Interviewer: The target is nucleoid-associated protein EYO12_01235 from Candidatus Saccharibacteria: MSKFDQAKMVMQMRKVQKQLAKTVVEVEAGEGAVKIQMTGEQKVKNVEIDPEKVDIENIGELEDWLKDAFRDAIKNSQAEAAEKMKPFLGGGGLGNLGL

The starting binder is a 79-residue minibinder: DKEKLKKKARSLEKKIEKAQKEEIKEAIKTVTDPKELQKIIDEIYDLFNFIHRMISILLKAADNDDDAEAFLKFFSNFL

Here is the predicted structure of the unmutated complex.
């Protein structure tokens, strides 16, 4: 493996990293009671709870909504990561045939 | 199948670790300012940790063993 091939890999991974950092997925649970924004790098950007939709006598329901929302955010973030990688997998460096 | 795929993933992670060490060694040889050297080393760690996360994500997102093998082959071609 040449140092040129390693440099190309590093540069391609930096491009993907930048794209994923700018990618945001948003999920919700409890018909909008909980909203989570997460980046394609699986970094949590925001958690929003609507107090008008939360029953404080049933906090277990809110906890379940949070668990569902985080699970979905992680799943959707992973799907975005896979999508951003597809151009690099399909061509082995020539996936974009820019004629 | 799954055992062959796990072996390939472990082999790839060892190659990535070796590439990371070579990048650090090259930076130590070429950068004389200690503050700039530390910044470059931190960037190398950040990038290679990201590569490890990407491999894990792609293997979990693969619909079948063929997709997973394609992901591992992609990273292996650069190492």
């Amino acid at each position: 493996m040449s140092k040129f091939d390693q440099a190309k890999m590093v540069m391609q991974m930096r491009k993907v990293q930048k794209q994923l950092a700018k990618t945001v997925v948003e999920v919700e649970a409890g018909e909008g009671a909980v909203k989570i924004q997460m980046t394609g790098e699986q970094k949590v950007k925001n958690v929003e709870i609507d107090p008008e939709k939360v029953d404080i006598e049933n906090i277990g329901e809110l906890e379940d909504w949070l668990k569902d929302a985080f699970r979905d955010a992680i799943k959707n973030s992973q799907a975005e990561a896979a999508e951003k990688m597809k151009p690099f997998l399909g061509g082995g460096g020539l996936g974009n045939l820019g004629l | 199948d799954k055992e062959k795929l796990k072996k390939k993933a472990r082999s790839l992670e060892k190659k990535i670790e070796k590439a990371q060490k070579e990048e650090i060694k090259e930076a130590i040889k070429t950068v004389t300012d200690p503050k700039e050297l530390q910044k470059i080393i931190d960037e190398i760690y950040d990038l290679f940790n990201f590569i490890h996360r990407m491999i894990s994500i792609l293997l979990k997102a693969a619909d079948n063993d063929d997709d997973a093998e394609a992901f591992l082959k992609f990273f292996s071609n650069f190492l």

Where is the site?

Designer: Mostly on the target's helices, around Asp5 to Leu20 and Gln78 to Leu89, plus the loop from Gly40 to Gln42. These structures and binding effects may be plausible, but all are computed rather than measured. Edited residues are the binder's, and those they touch are the target's. The starting design has no reliable bound position, so its contacts are unknown.

Interviewer: Take phenylalanine 74 to leucine, phenylalanine 75 to tyrosine and asparagine 77 to glutamine, in helix 3. What is the expected effect?

Designer: It is expected to diminish binding. This mutant also lacks a dependable placement, so contacts offer no explanation.

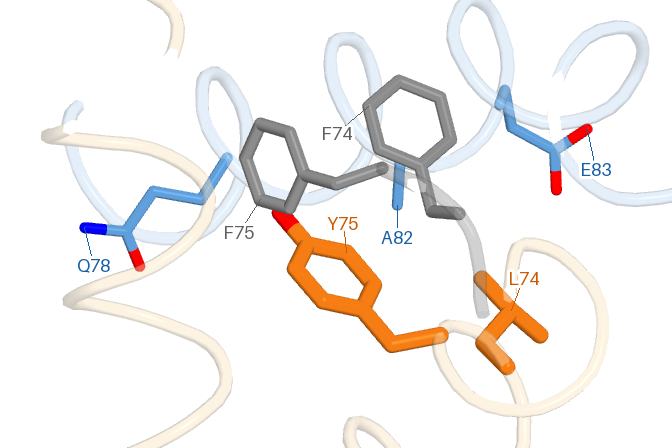
Phenylalanine 74 to leucine and phenylalanine 75 to tyrosine near Gln78, Ala82 and Glu83, with old side chains gray, new ones orange and target residues blue. Throughout, dashed lines are the polar contacts of just the one model drawn; some don't hold up in repeat predictions, and the text doesn't count them.

Interviewer: How does recognition change with leucine 47 to arginine and leucine 58 to glutamate in helix 2, plus phenylalanine 74 to alanine?

Designer: Predicted recognition worsens. Placement stays uncertain, though losing three large hydrophobic side chains may be the cost.

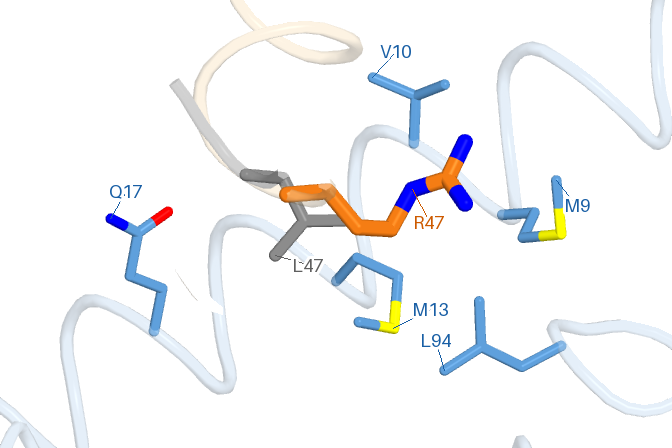
Leucine 47 to arginine near the target's Val10, Met13 and Gln17.

Interviewer: What would glutamate 26 to aspartate, arginine 53 to glutamine and phenylalanine 75 to isoleucine do to binding strength?

Designer: Probably nothing. Ile75 rests on Met9, Gln53 grazes Glu41 and Gln42, and Asp26 has no lasting contact. The start remains the working design.

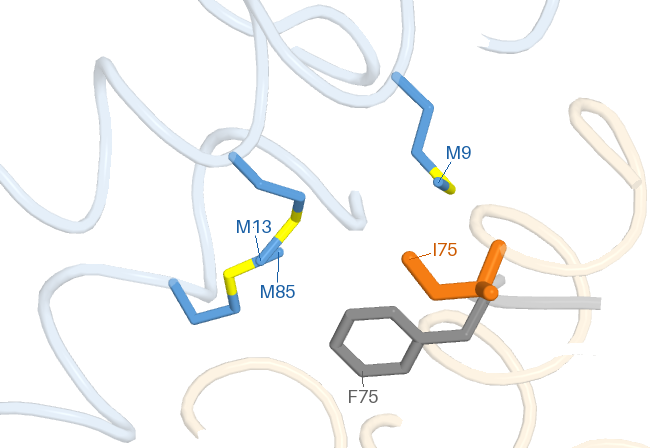
Phenylalanine 75 to isoleucine near Met9, Met13 and Met85.

Interviewer: Is binding worse or better with arginine 53 to tyrosine and leucine 58 to phenylalanine?

Designer: Better, in the prediction, and this becomes the working design. Tyr53 hydrogen-bonds to Gln42 and the Gly40 backbone, while Phe58 lies against Ala82, Met85 and Leu89. Either ring could help anchor helix 2.

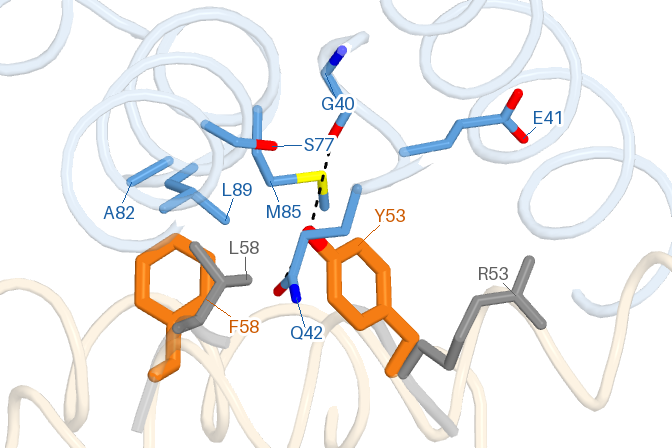
Arginine 53 to tyrosine and leucine 58 to phenylalanine, with Gly40, Gln42, Met85 and Leu89.

Interviewer: Say we make aspartate 65 to glutamate, off the interface, and phenylalanine 78 to alanine, removing a ring that touches Asp5, Lys8 and Met9. Gain, loss or no change?

Designer: No real change is predicted, so neither is kept. Ala78 retains Met9, and the binder's Ile51 and Leu79 pick up contacts, perhaps compensating.

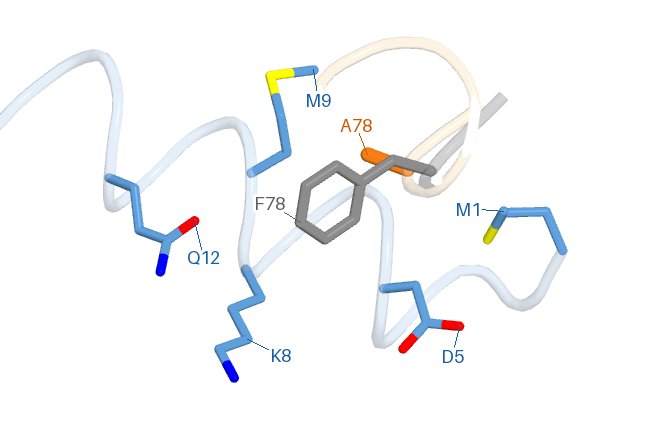
Phenylalanine 78 to alanine beside Asp5, Lys8 and Met9.

Interviewer: Tyr53 holds the target's loop, and Phe75 covers Met9 and Met13. What should tyrosine 53 to isoleucine with phenylalanine 75 to aspartate do?

Designer: It is expected to diminish binding sharply, and no reliable placement remains. Isoleucine cannot make those hydrogen bonds, and a charge probably sits badly against methionines.

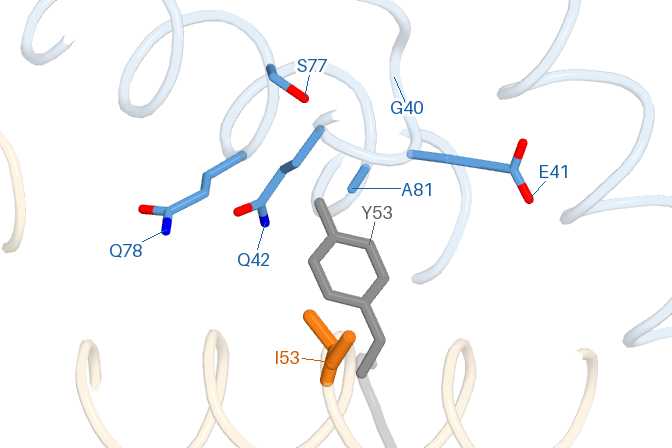
Tyrosine 53 to isoleucine beside Gly40, Glu41 and Gln42.

Interviewer: Asp67 forms a salt bridge with Lys86, and Phe78 still touches Asp5, Lys8 and Met9. How do aspartate 67 to leucine and phenylalanine 78 to leucine alter recognition?

Designer: Modelled recognition worsens. Leu78 keeps only Met9, the salt bridge goes, and Tyr53 loses its bond to Gln42. Since alanine at 78 is tolerated, the lost charge pair may matter more.

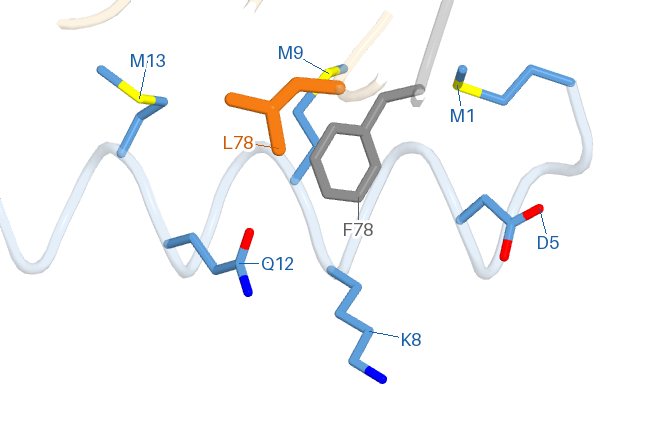
Phenylalanine 78 to leucine near Asp5, Lys8 and Met9.

Interviewer: Met54 contacts Met13, Ala81 and Met85. What would methionine 54 to leucine, with phenylalanine 78 to alanine again, do to strength?

Designer: Probably strengthen it, and both edits enter the working design. Leu54 touches only Met85. Ala78 keeps Met9 and makes a backbone-to-backbone hydrogen bond with Gln6, while Leu79 gains Gln6 and Met9. A small residue may let the chains approach, but the earlier Ala78 mutant is neutral, so the credit stays with the pair.

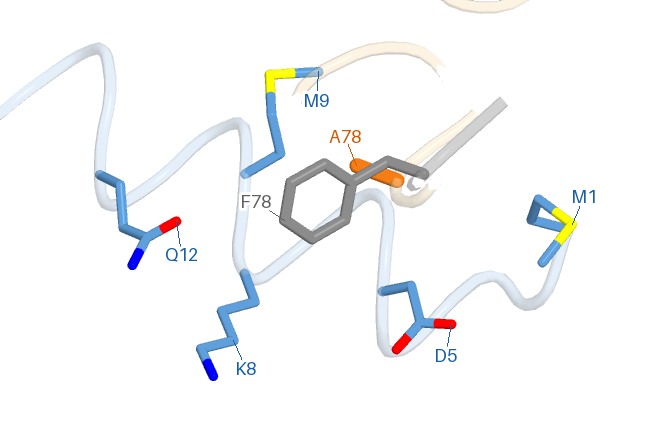
Phenylalanine 78 to alanine with Met1, Asp5, Lys8 and Met9.

Interviewer: Ile44 brushes Arg14, and Asp46 hydrogen-bonds to Gln17 near the like-charged Glu41. Worse or better with isoleucine 44 to leucine and aspartate 46 to serine?

Designer: Neither; predicted binding is about unchanged, and both are dropped. Leu44 stays marginal. Ser46 removes the like charge and adds a backbone bond to Gln17, without evident benefit here.

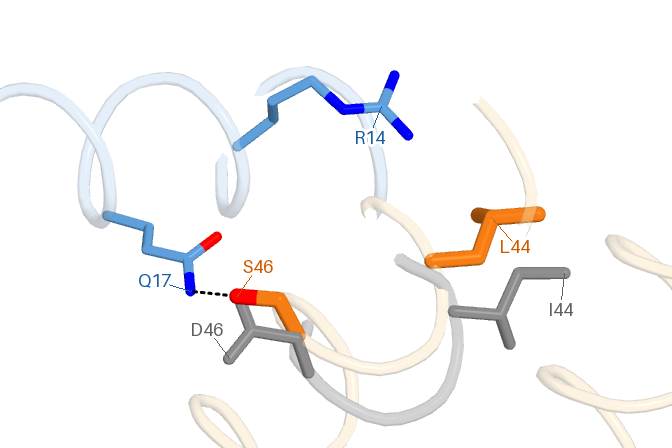
Isoleucine 44 to leucine and aspartate 46 to serine, with Arg14 and Gln17.

Interviewer: Phe50 sits against Val16, Gln17, Leu20 and Glu41. Ala70 touches Leu89, and Asp67 now just skims it. Gain or loss from phenylalanine 50 to tyrosine, aspartate 67 to isoleucine and alanine 70 to isoleucine?

Designer: A large predicted loss, with no trustworthy placement. Burying a hydroxyl or crowding Leu89 could each explain it.

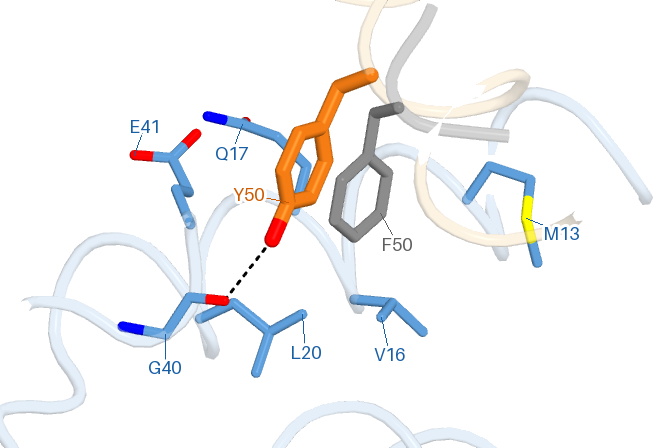
Phenylalanine 50 to tyrosine among Val16, Gln17, Leu20 and Glu41.

Interviewer: Asp46 bonds to Gln17, Tyr53 bonds to Gln42 and touches Gln78, and loop residue Ala61 has no regular partner. What about aspartate 46 to serine, tyrosine 53 to methionine and alanine 61 to glycine?

Designer: They are expected to enhance binding greatly, and all join the working design. Ser46 bonds to Gln17 through side chain and backbone, and Met53 lies along Glu41 and Gln42. Flexible methionine may fit that loop, and Gly61, still without contacts, may ease the binder's turn. No edit is isolated.

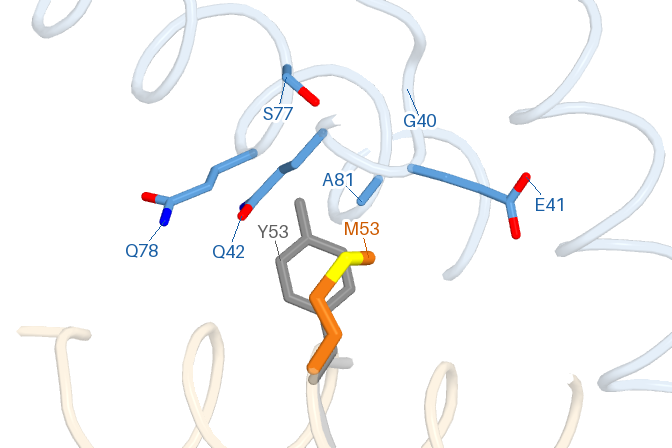
Tyrosine 53 to methionine near Glu41, Gln42 and Gln78.

Interviewer: Ala19 grazes Gln6, and Leu47 covers Val10, Met13 and Arg14. How is recognition with alanine 19 to leucine and leucine 47 to alanine?

Designer: Predicted recognition worsens greatly. Ala47 reaches only Arg14, probably leaving a hydrophobic gap. Leu19 presses on Gln6, which loses its hydrogen bond from the binder's Glu23.

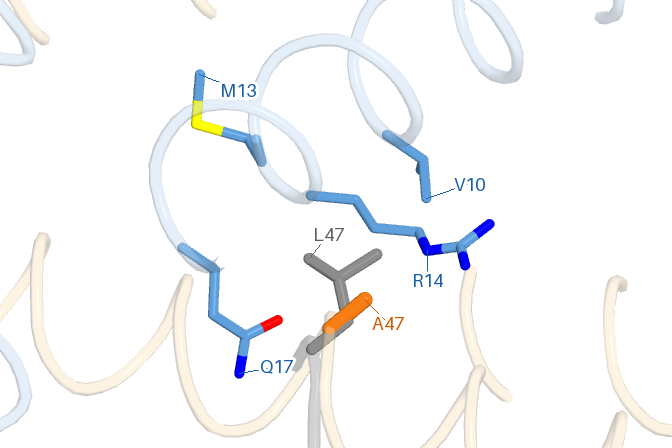
Leucine 47 to alanine facing Val10, Met13 and Arg14.

Interviewer: What would leucine 47 to alanine do alongside glutamate 26 to aspartate, at a position without stable contacts?

Designer: Probably weaken binding. Asp26 gains a salt bridge with Lys3, apparently too little to offset Ala47 losing Val10 and Met13.

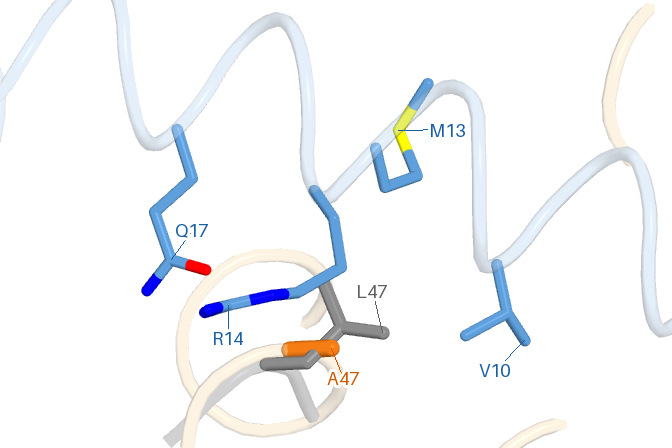
Leucine 47 to alanine with Val10, Met13, Arg14 and Gln17.

Interviewer: Leu54, Phe58 and Ala70 together cover Ala82, Met85 and Leu89. Worse or better with leucine 54 to glutamine, phenylalanine 58 to proline and alanine 70 to aspartate?

Designer: Far worse in the model, which finds no secure placement. Polar groups probably suit this greasy patch poorly, and proline may disrupt helix 2.

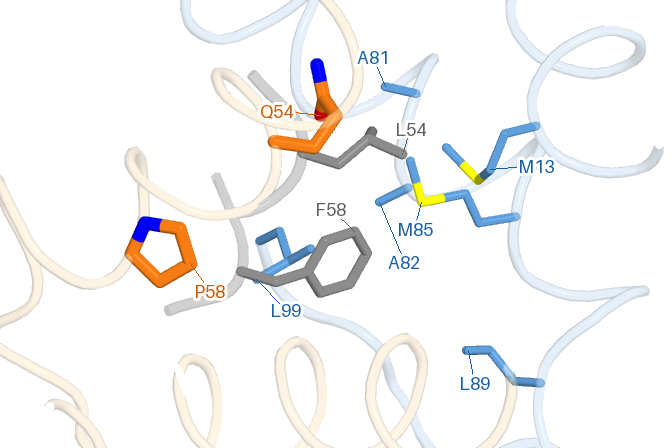
Leucine 54 to glutamine and phenylalanine 58 to proline near Ala82, Met85 and Leu89.

Interviewer: Lys25 is off the interface, and Asn77 only brushes Met1 and Asp5. Gain or loss from lysine 25 to glutamate and asparagine 77 to alanine?

Designer: No real predicted change, so neither is kept. Their contacts stay much the same, suggesting both positions are peripheral.

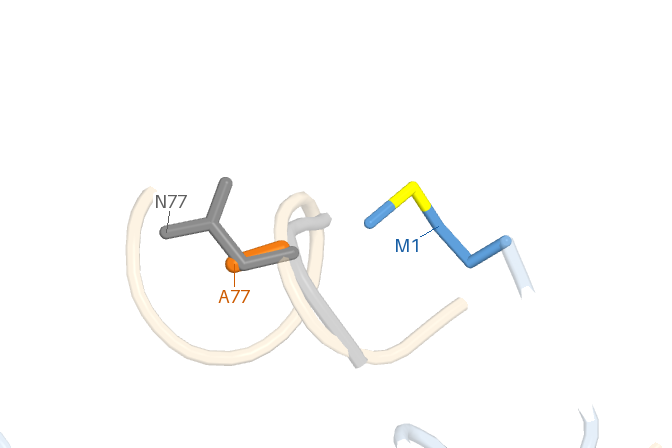
Asparagine 77 to alanine near the target's Met1.

Interviewer: And the expected effect of asparagine 77 to alanine with leucine 47 to alanine?

Designer: It is expected to diminish binding. Ala47 again loses Val10 and Met13, and Ala77 just grazes Asp5. Since Ala77 is tolerated in the previous mutant, losing Leu47 is the likely cause.

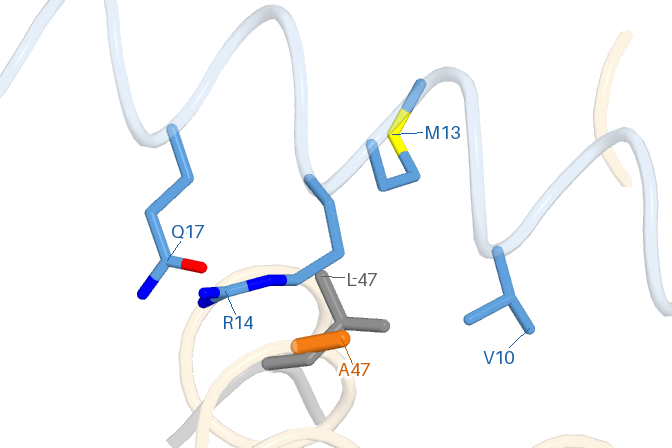
Leucine 47 to alanine opposite Val10, Met13 and Arg14.

Interviewer: Ile51 touches Met13, while Ala78 touches Met9 and bonds to Gln6. How do isoleucine 51 to leucine and alanine 78 to glycine alter recognition?

Designer: Modelled recognition worsens greatly. Leu51 keeps Met13, but Gly78 loses the backbone bond and only skims its neighbours. Glycine may loosen the helix end as well as removing the methyl group.

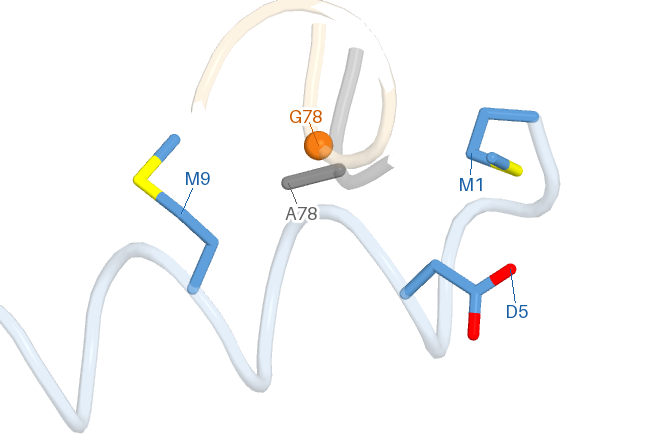
Alanine 78 to glycine near Met1, Asp5 and Met9.

Interviewer: Leu47 covers Val10, Met13 and Arg14, Met53 meets Glu41 and Gln42, and Leu79 touches Met1 and Gln6. What would leucine 47 to phenylalanine, methionine 53 to tryptophan and leucine 79 to valine do?

Designer: Probably weaken binding a great deal. Phe47 keeps those partners, and Trp53 adds Ala81 and a bond to Gln42, but Val79 loses contact and the binder shifts. The larger rings may force a poorer fit.

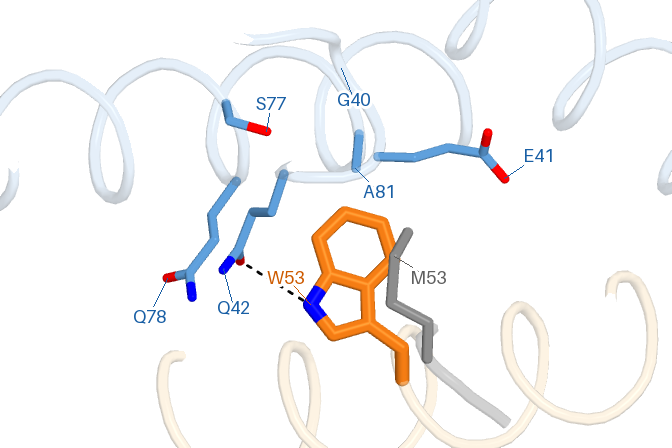
Methionine 53 to tryptophan beside Glu41, Gln42 and Ala81.

Interviewer: Which design is best overall?

Designer: The working design, with Ser46, Met53, Leu54, Phe58, Gly61 and Ala78. It has a confidently modelled interface and is predicted to bind far better than the start: DKEKLKKKARSLEKKIEKAQKEEIKEAIKTVTDPKELQKIIDEIYSLFNFIHMLISIFLKGADNDDDAEAFLKFFSNAL

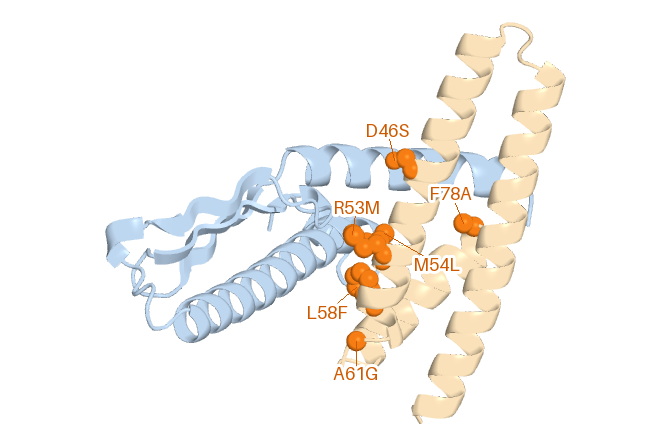
The final complex, target pale blue and binder pale orange, with side chains that differ from the start as orange spheres.

Interviewer: What does this target want from a binder?

Designer: The predictions favor a hydrophobic face on helices 2 and 3. The binder's Leu47, Ile51, Phe74 and Phe75 surround the target's Met13, with Leu47 the best supported. Phe50 meets Val16 and Leu20, while Leu54, Phe58, Ala70 and Phe71 cover the patch around Met85 and Leu89.

At the edges, they favor flexible Met53 against the target's loop, small Ser46 bonding to Gln17, and Glu23, Ala78 and Leu79 holding Gln6. Mostly on evidence from combined edits, they disfavor alanine at 47, glycine at 78, proline in helix 2, polar or charged groups on the hydrophobic face, and extra bulk at 47 and 53 together.